# Editing a nanobody against a FeoA family protein

The target is a FeoA family protein from Halanaerobium, possibly a single domain of it: MRENIIPLGLLPSGQKAKIVDNQSYGRGLLRRLEDLGLNIGTEIEVIAAGNPGPFLLAIQNQQVALGQNLAAKIMVKNKIY

The binder starts as this nanobody: QVQLVETGGGLVQAGGSLRLSCAASGSTSSVGMYGWFRQAPGKEREFVATIFWGSGSTYYADSVKGRFTISRDNGKNMVYLQMHSLKPEDTAIYYCAAYRYYPRLEAYILDYWGQGTQVTVSS

Predicted starting complex, target first:
């Protein structure tokens, strides 16, 4: 059960996931992830998965809304039982 | 830098209506989106609704869709939550929230919370 890595933008509301590393991340994207608190290994929860509306995330004690373009670039893995 | 003050909470019978208000003050020009969250006793704080300040586009949690309406008055820096068909399950502290827009990040970050206002729905 290894193939749970998908773009953040494809997660449904209520889903929990963990940010994972990706070879296609550039230095600029990695810096944006750090500034948003979306570091590799961080657990997130999708609060609302809007399209075209905001993609709302809960990260520890922070709430962040992302546009669809950024949400499509961030890779996550679902929690596995 | 941004203060949010909620008003309009109270006790209401099931099936009733209530309107919450949130007054925003301070350096509000950086705020790109407002929202409402709620927290019931013993539960995690949950999303209720958001509104984009510029466009007025709105988004709702499934549990309140069709019953609650978020709206704004740009000239007064006010955000409202009109609640209809209230249920006991809607009992919670309701918080106004403000997201600052960060153009470099292409993201909105929730930087400000209000103090909350209690809504109690009796059966």
């Amino acid at each position: 059960m290894r193939e749970n890595i998908i773009p953040l933008g494809l997660l449904p509301s209520g889903q929990k996931a963990k940010i994972v590393d990706n070879q296609s991340y550039g230095r600029g994207l990695l810096r944006r992830l750090e500034d948003l608190g979306l570091n590799i290994g961080t657990e997130i929860e999708v609060i609302a998965a809007g399209n075209p509306g905001p993609f709302l995330l809960a990260i520890q004690n922070q709430q962040v809304a992302l546009g669809q373009n950024l949400a499509a670039k961030i890779m996550v893995k679902n929690k596995i039982y | 830098q941004v203060q949010l003050v909620e008003t309009g909470g109270g006790l209401v019978q099931a099936g009733g209506s209530l309107r919450l208000s949130c007054a925003a003050s301070g350096s509000t020009s950086s705020v790109g989106m407002y929202g409402w969250f709620r927290q019931a006793p013993g539960k995690e704080r949950e999303f209720v609704a958001t509104i984009f300040w510029g466009s007025g586009s709105t988004y709702y949690a499934d549990s309140v869709k069709g019953r609650f309406t978020i709206s704004r008055d740009n000239g007064k820096n006010m955000v409202y939550l009109q609640m209809h068909s209230l249920k006991p399950e809607d009992t919670a502290i309701y918080y106004c929230a403000a997201y600052r827009y960060y153009p470099r990040l292409e993201a909105y970050i929730l930087d400000y919370w209000g103090q909350g206002t209690q809504v109690t729905v009796s059966s």

Residues are numbered sequentially along each chain, without an antibody scheme. All structures and binding outcomes here are computational estimates, and none has been measured.

The binder's CDR3 rests against the target's helical residues R32, D35 and L36, and its backbone hydrogen-bonds to strand residues Q63 and A65. CDR2 covers target G50 and P54, while framework residues F37 and F47 reach target Q63, I47, A48 and L56.

## L105Y and Y108F

Binder L105 packs against target R32, D35 and L36, and binder Y108 lies against target A65, bonding to its backbone. These replacements likely make a looser binder than the starting design. The variant has no reliable pose to explain why, and both are dropped.

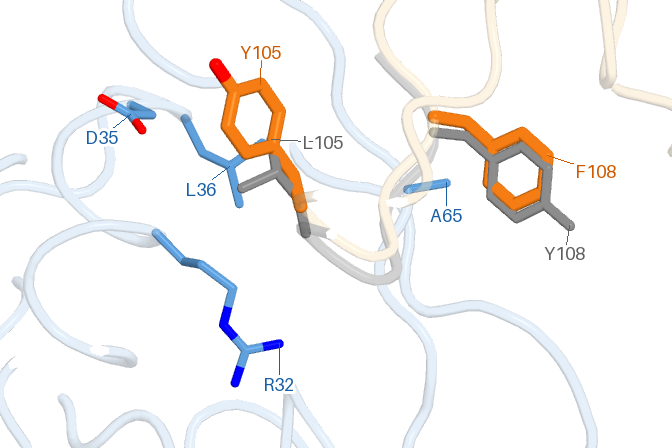
L105Y and Y108F near target R32, D35, L36 and A65, with old side chains gray, new ones orange and target residues blue. Each close-up shows one of several predicted models, with close polar atoms joined by dashes; the discussion ignores those that don't recur across predictions.

## Y108T, I109F and L110V

Binder Y108 and L110 hold the backbone bonds to target A65 and Q63, and I109 touches target L36 and Q62. The computed result is much weaker binding. No dependable pose emerges, though altering three consecutive residues may disturb the backbone pairing.

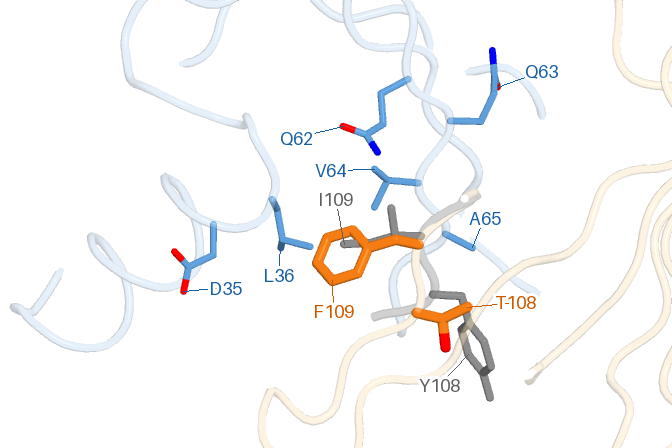
I109F and Y108T overlaid on the earlier pose, near target L36 and Q62 to A65.

## F52V and L105Y

Binder F52 touches target P54, and L105 lies on the target helix. With both replacements, the binder is expected to track the running best closely. V52 still reaches P54, and Y105 adds a hydrogen bond to D35 without evident net benefit. Neither is kept.

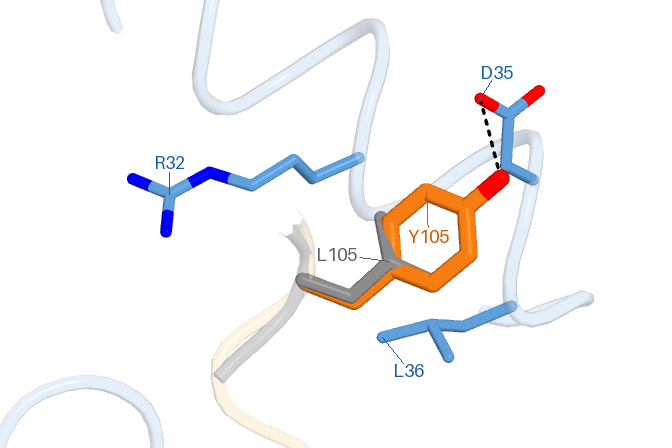
L105Y beside target R32, D35 and L36.

## Y59I and Y108S

Binder Y59 covers target G50 and P54, and Y108 rests on target A65. Together, the replacements boost predicted binding and are carried forward.

I59 keeps the tyrosine's contacts, S108 retains only the backbone bond, and binder T50 now reaches target L56. Smaller side chains may let the surfaces settle closer, though this round cannot separate their effects.

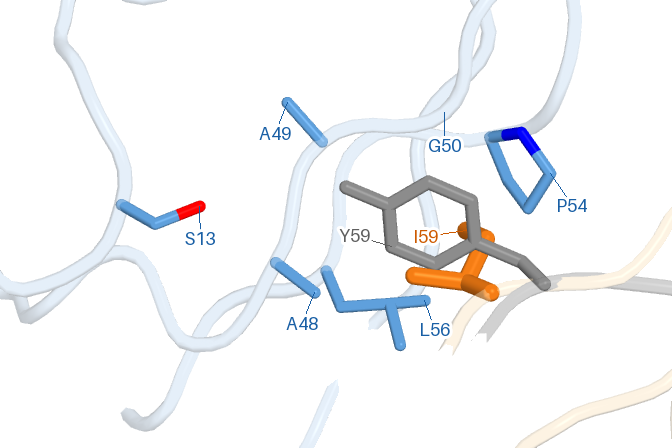
Y59I near target A48, A49, G50, P54 and L56.

## M33Y, Y102I and D111S

Binder M33, in CDR1, touches target P54 and A65, while Y102 and D111 make no steady contact. The trio likely gives a tighter binder and joins the running best.

Y33 touches the same residues, and the other positions stay out of contact. A flat ring may suit this small nonpolar patch, but indirect effects from the CDR3 replacements are also possible.

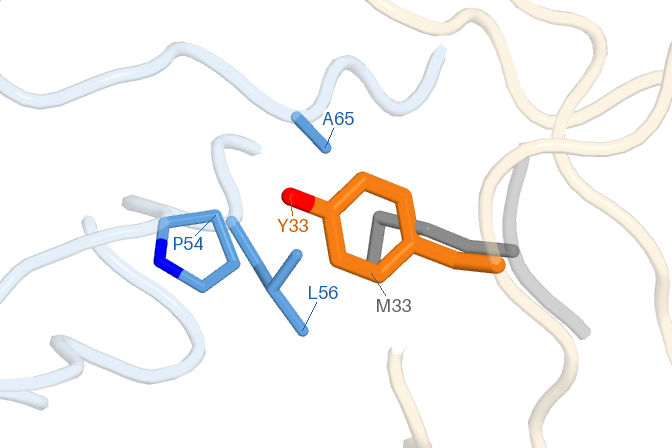
M33Y beside target P54, L56 and A65.

## I59Y and L105D

Binder I59 now contacts target A48, G50 and P54. Binder L105 packs on the helix and has a backbone hydrogen bond with target R32. Computed binding is far weaker, with no trustworthy pose. Aspartate would put negative charge near target D35, and restoring tyrosine may undo an earlier gain.

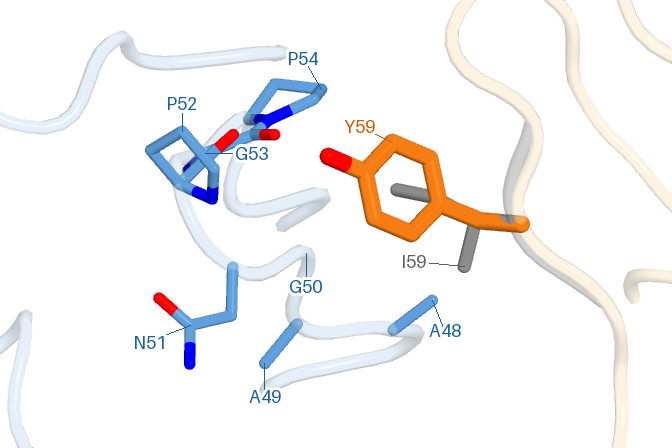
I59Y overlaid on the earlier pose, beside target A48 to P54.

## Y33W and S108A

Binder Y33 lies on target P54 and A65, and S108 bonds to the A65 backbone. With these replacements, the binder is predicted to underperform the running best. The same contacts persist, so they do not explain the decline.

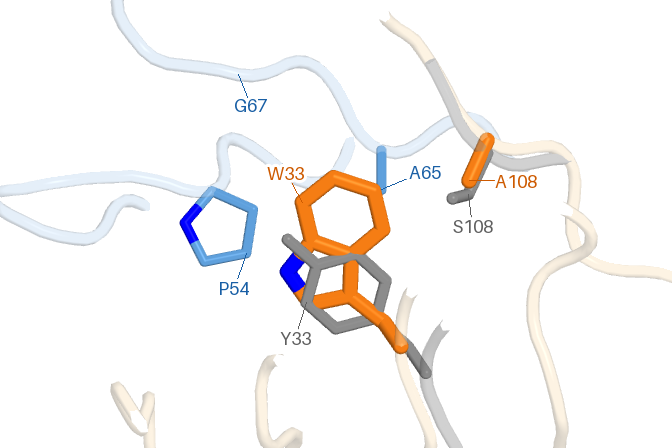
Y33W and S108A near target P54, A65 and G67.

## F52P

By this round, binder F52 has no steady target contact. Proline here boosts modelled binding and is kept.

It makes no steady contact either, but binder S57 gains a hydrogen bond to the backbone of target N51, and I59 reaches target L56. Proline restricts the backbone, so it may help by shaping CDR2.

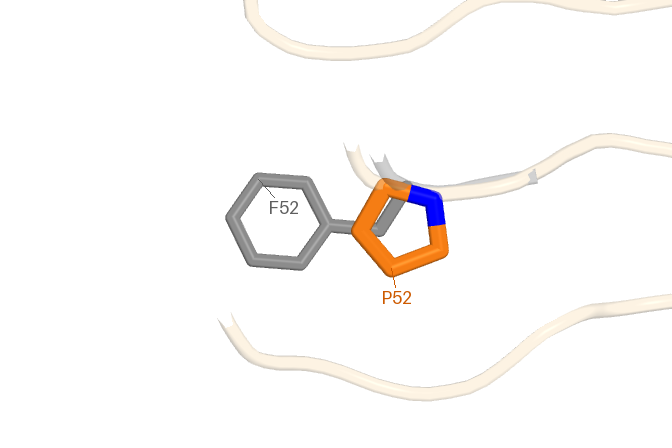
F52P, with no target residue near enough to draw.

## I59L and E106R

Binder I59 spans target A48, A49, G50, P54 and L56, and E106 forms a salt bridge with target R32. The pair likely makes a tighter binder and is carried forward.

L59 keeps those contacts except G50, the S57 bond disappears, and R106 puts positive charge close to R32. These contacts do not explain the gain. Leucine may simply fit better, but the salt bridge appears dispensable.

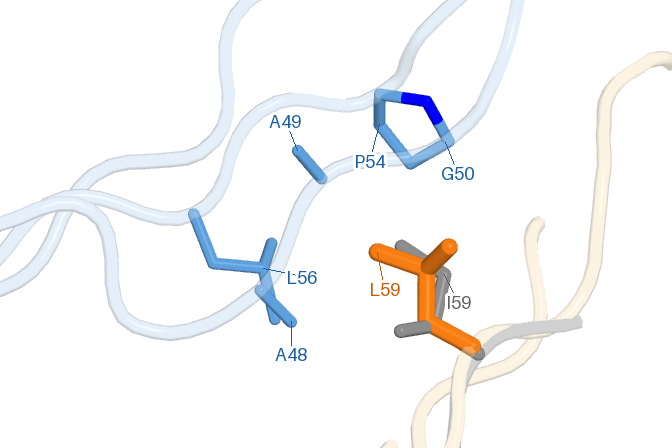
I59L against target A48, A49, G50, P54 and L56.

## L59R and L105M

Binder L59 covers target A48, A49, P54 and L56, while L105 holds the helix. The calculation gives much weaker binding.

R59 hydrogen-bonds to the backbone of target G50 and P52 but leaves A49, P54 and L56. M105 loses R32, and binder Y99 loses target V64. The new polar bonds probably cannot repay the lost packing.

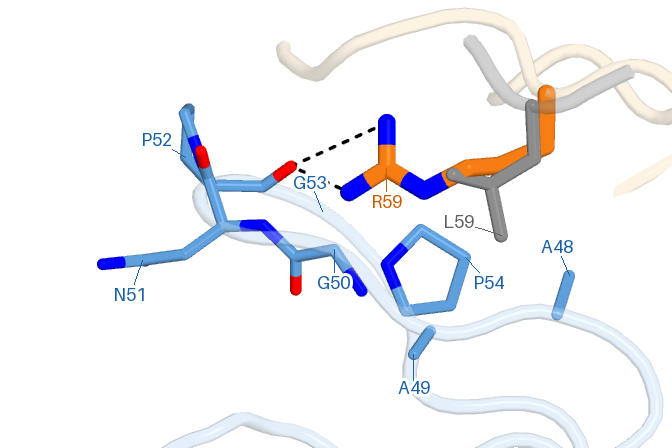
L59R beside target A48 to P54.

## T50Y, S108F and I109W

Binder T50 touches target L56, S108 pairs with target A65, and I109 meets target L36 and Q62. This variant is expected to fall far behind the running best. It has no reliable pose, and three larger aromatic side chains may overcrowd the interface.

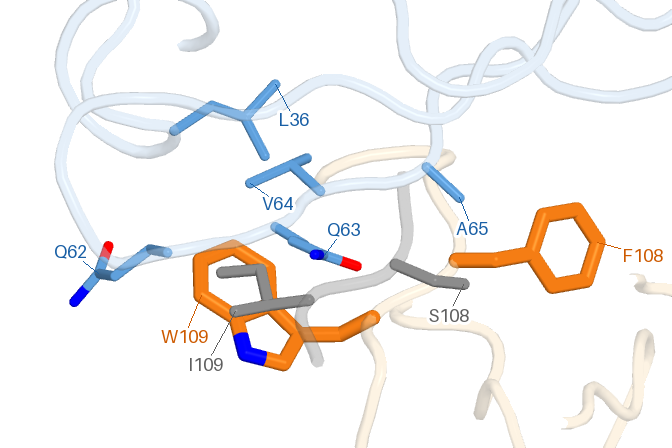
I109W and S108F near target L36 and Q62 to A65.

## S57M, R106D and L110S

Binder S57 grazes target G53 and P54, R106 sits near target R32, and L110 packs and bonds with target Q63. The replacements sharply reduce predicted binding.

M57 reaches target N51, D106 only brushes R32 and G67, and S110 trades packing for another hydrogen bond to the Q63 backbone. Binder Y99 shifts from target V64 to Q63, while T50 and L59 lose target L56. Reduced nonpolar packing is a plausible cause.

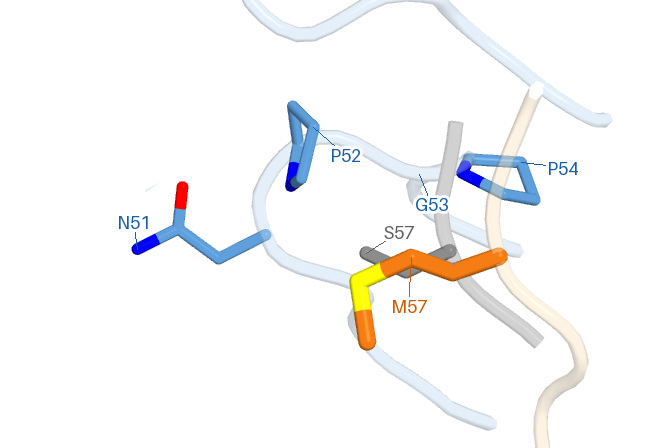
S57M near target N51, P52, G53 and P54.

## S108T

Binder S108 contacts target A65 through its backbone. Threonine likely makes a far looser binder, and no dependable pose remains. It adds only a methyl group, but branching beside the backbone may hinder the pairing, which could also apply to the earlier Y108T variant.

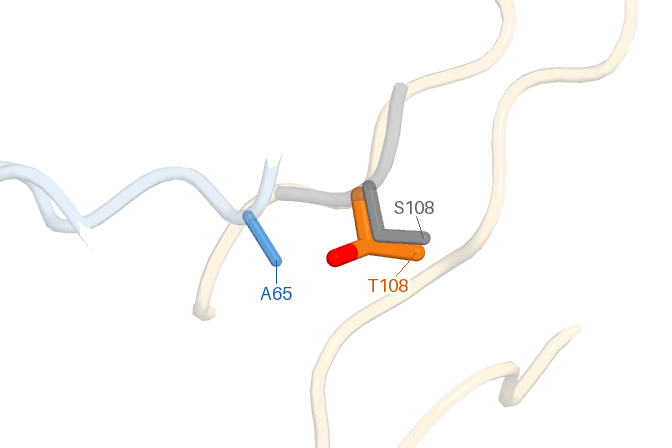
S108T beside target A65.

## Y99K, R104Q and L105Q

Binder Y99 packs against target L56, V64 and A65, R104 forms a salt bridge with target D35, and L105 lies on the helix. Computed binding drops steeply, leaving no credible pose. Giving up the ring, the charge pair or the leucine could each contribute.

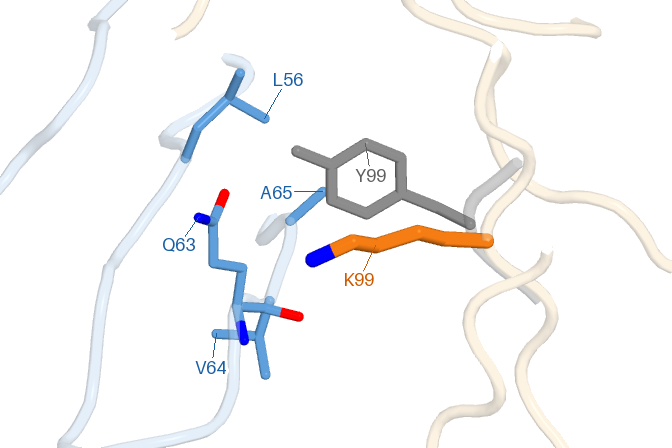
Y99K overlaid on the earlier pose, near target L56, Q63, V64 and A65.

## S57N, Y99F and L110Y

Binder S57 skims target G53 and P54, Y99 covers target L56, V64 and A65, and L110 lies along target Q63. With these replacements, the binder is predicted to trail the running best by far. Without a reliable pose, the cause stays open.

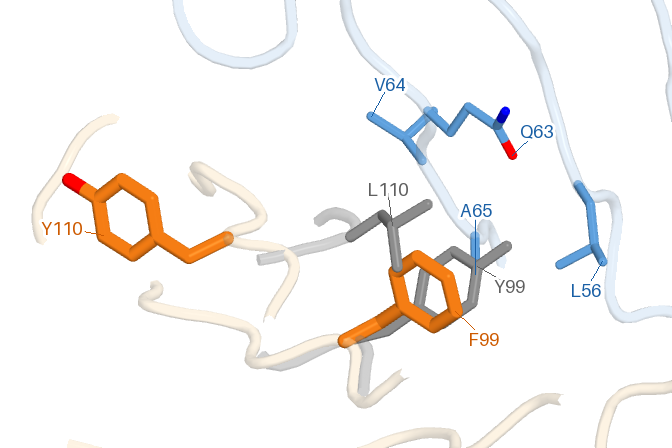
Y99F and L110Y overlaid on the earlier pose, near target L56, Q63, V64 and A65.

## L110I

Binder L110 both packs against target Q63 and bonds to its backbone. Isoleucine reduces modelled binding. It keeps both interactions, but binder Y99 loses target L56, suggesting that the changed shape disturbs neighboring packing.

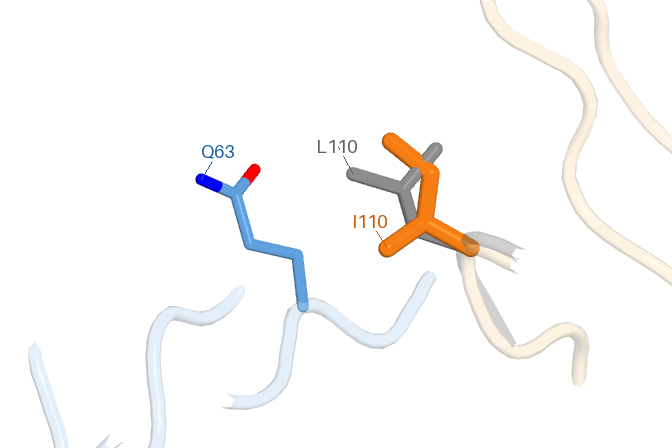
L110I beside target Q63.

## S57T

Binder S57 makes only glancing contact with target G53 and P54. Threonine likely leaves binding about the same and is not kept. Its contact is equally light, so the extra methyl probably has little to press against.

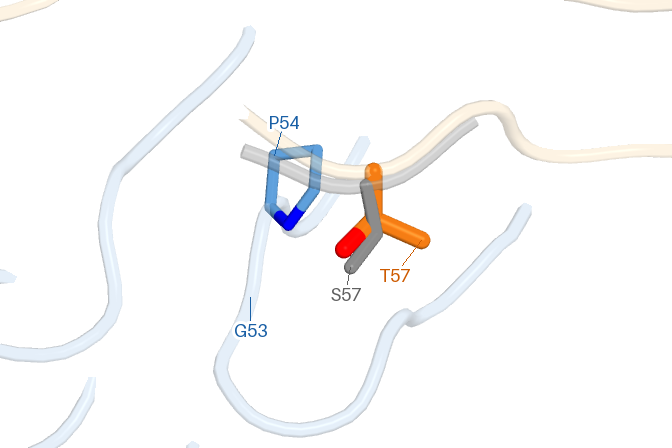
S57T near target G53 and P54.

## T50V and L105Y

Binder T50 touches target L56, and L105 packs against target R32, D35 and L36. The computed outcome is weaker binding.

V50 keeps L56, and Y105 keeps the backbone bond to R32 but stops packing against it. Binder L59 shifts from target L56 toward G50, and Y99 loses target V64. Either replacement may be loosening the fit.

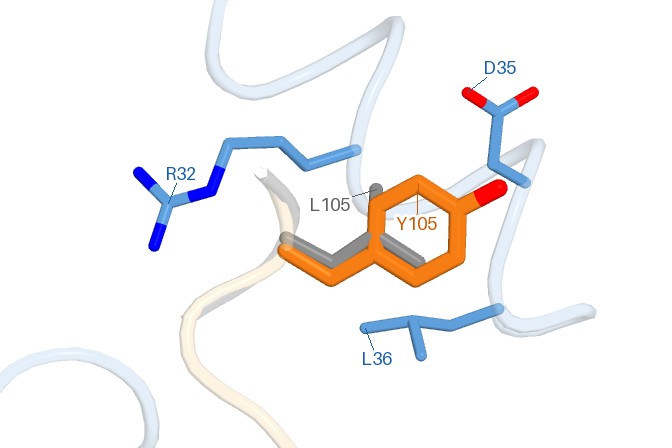
L105Y near target R32, D35 and L36.

## What the target wants from a binder

The overall best comes from the I59L and E106R round. It carries M33Y, F52P, Y59L, Y102I, E106R, Y108S and D111S, and is predicted to bind far better than the start, with a confidently modelled interface.

Its sequence is: QVQLVETGGGLVQAGGSLRLSCAASGSTSSVGYYGWFRQAPGKEREFVATIPWGSGSTLYADSVKGRFTISRDNGKNMVYLQMHSLKPEDTAIYYCAAYRYIPRLRASILSYWGQGTQVTVSS

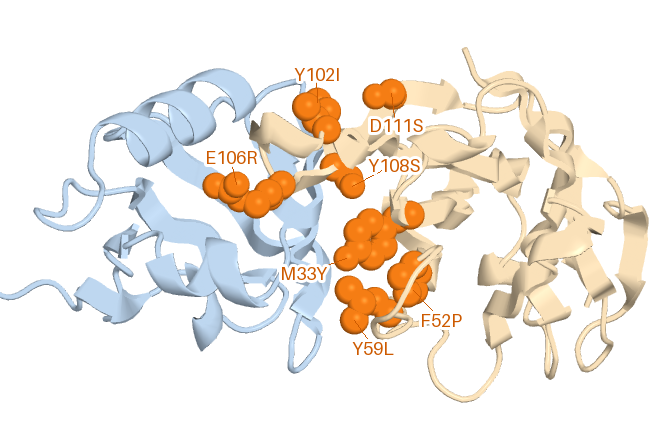
The final complex, with the target pale blue, the binder pale orange and side chains that differ from the start as orange spheres.

The predictions favor a CDR3 that pairs backbones with target A65 and Q63, using a small serine at binder position 108 and leucine at 110. On the target helix, they favor nonpolar packing from binder L105, A107 and I109, with R104 facing target D35.

The target's nonpolar patch around A48, P54, L56 and A65 appears to suit leucine at binder 59 and tyrosines at 33 and 99, supported by F47 and T50. Proline at binder 52 seems to help indirectly.

The clearest things to avoid are threonine at binder 108 and isoleucine at 110, each of which lowers predicted binding alone. Evidence from combined replacements also argues against crowding the interface with large rings or trading nonpolar packing for extra polar bonds.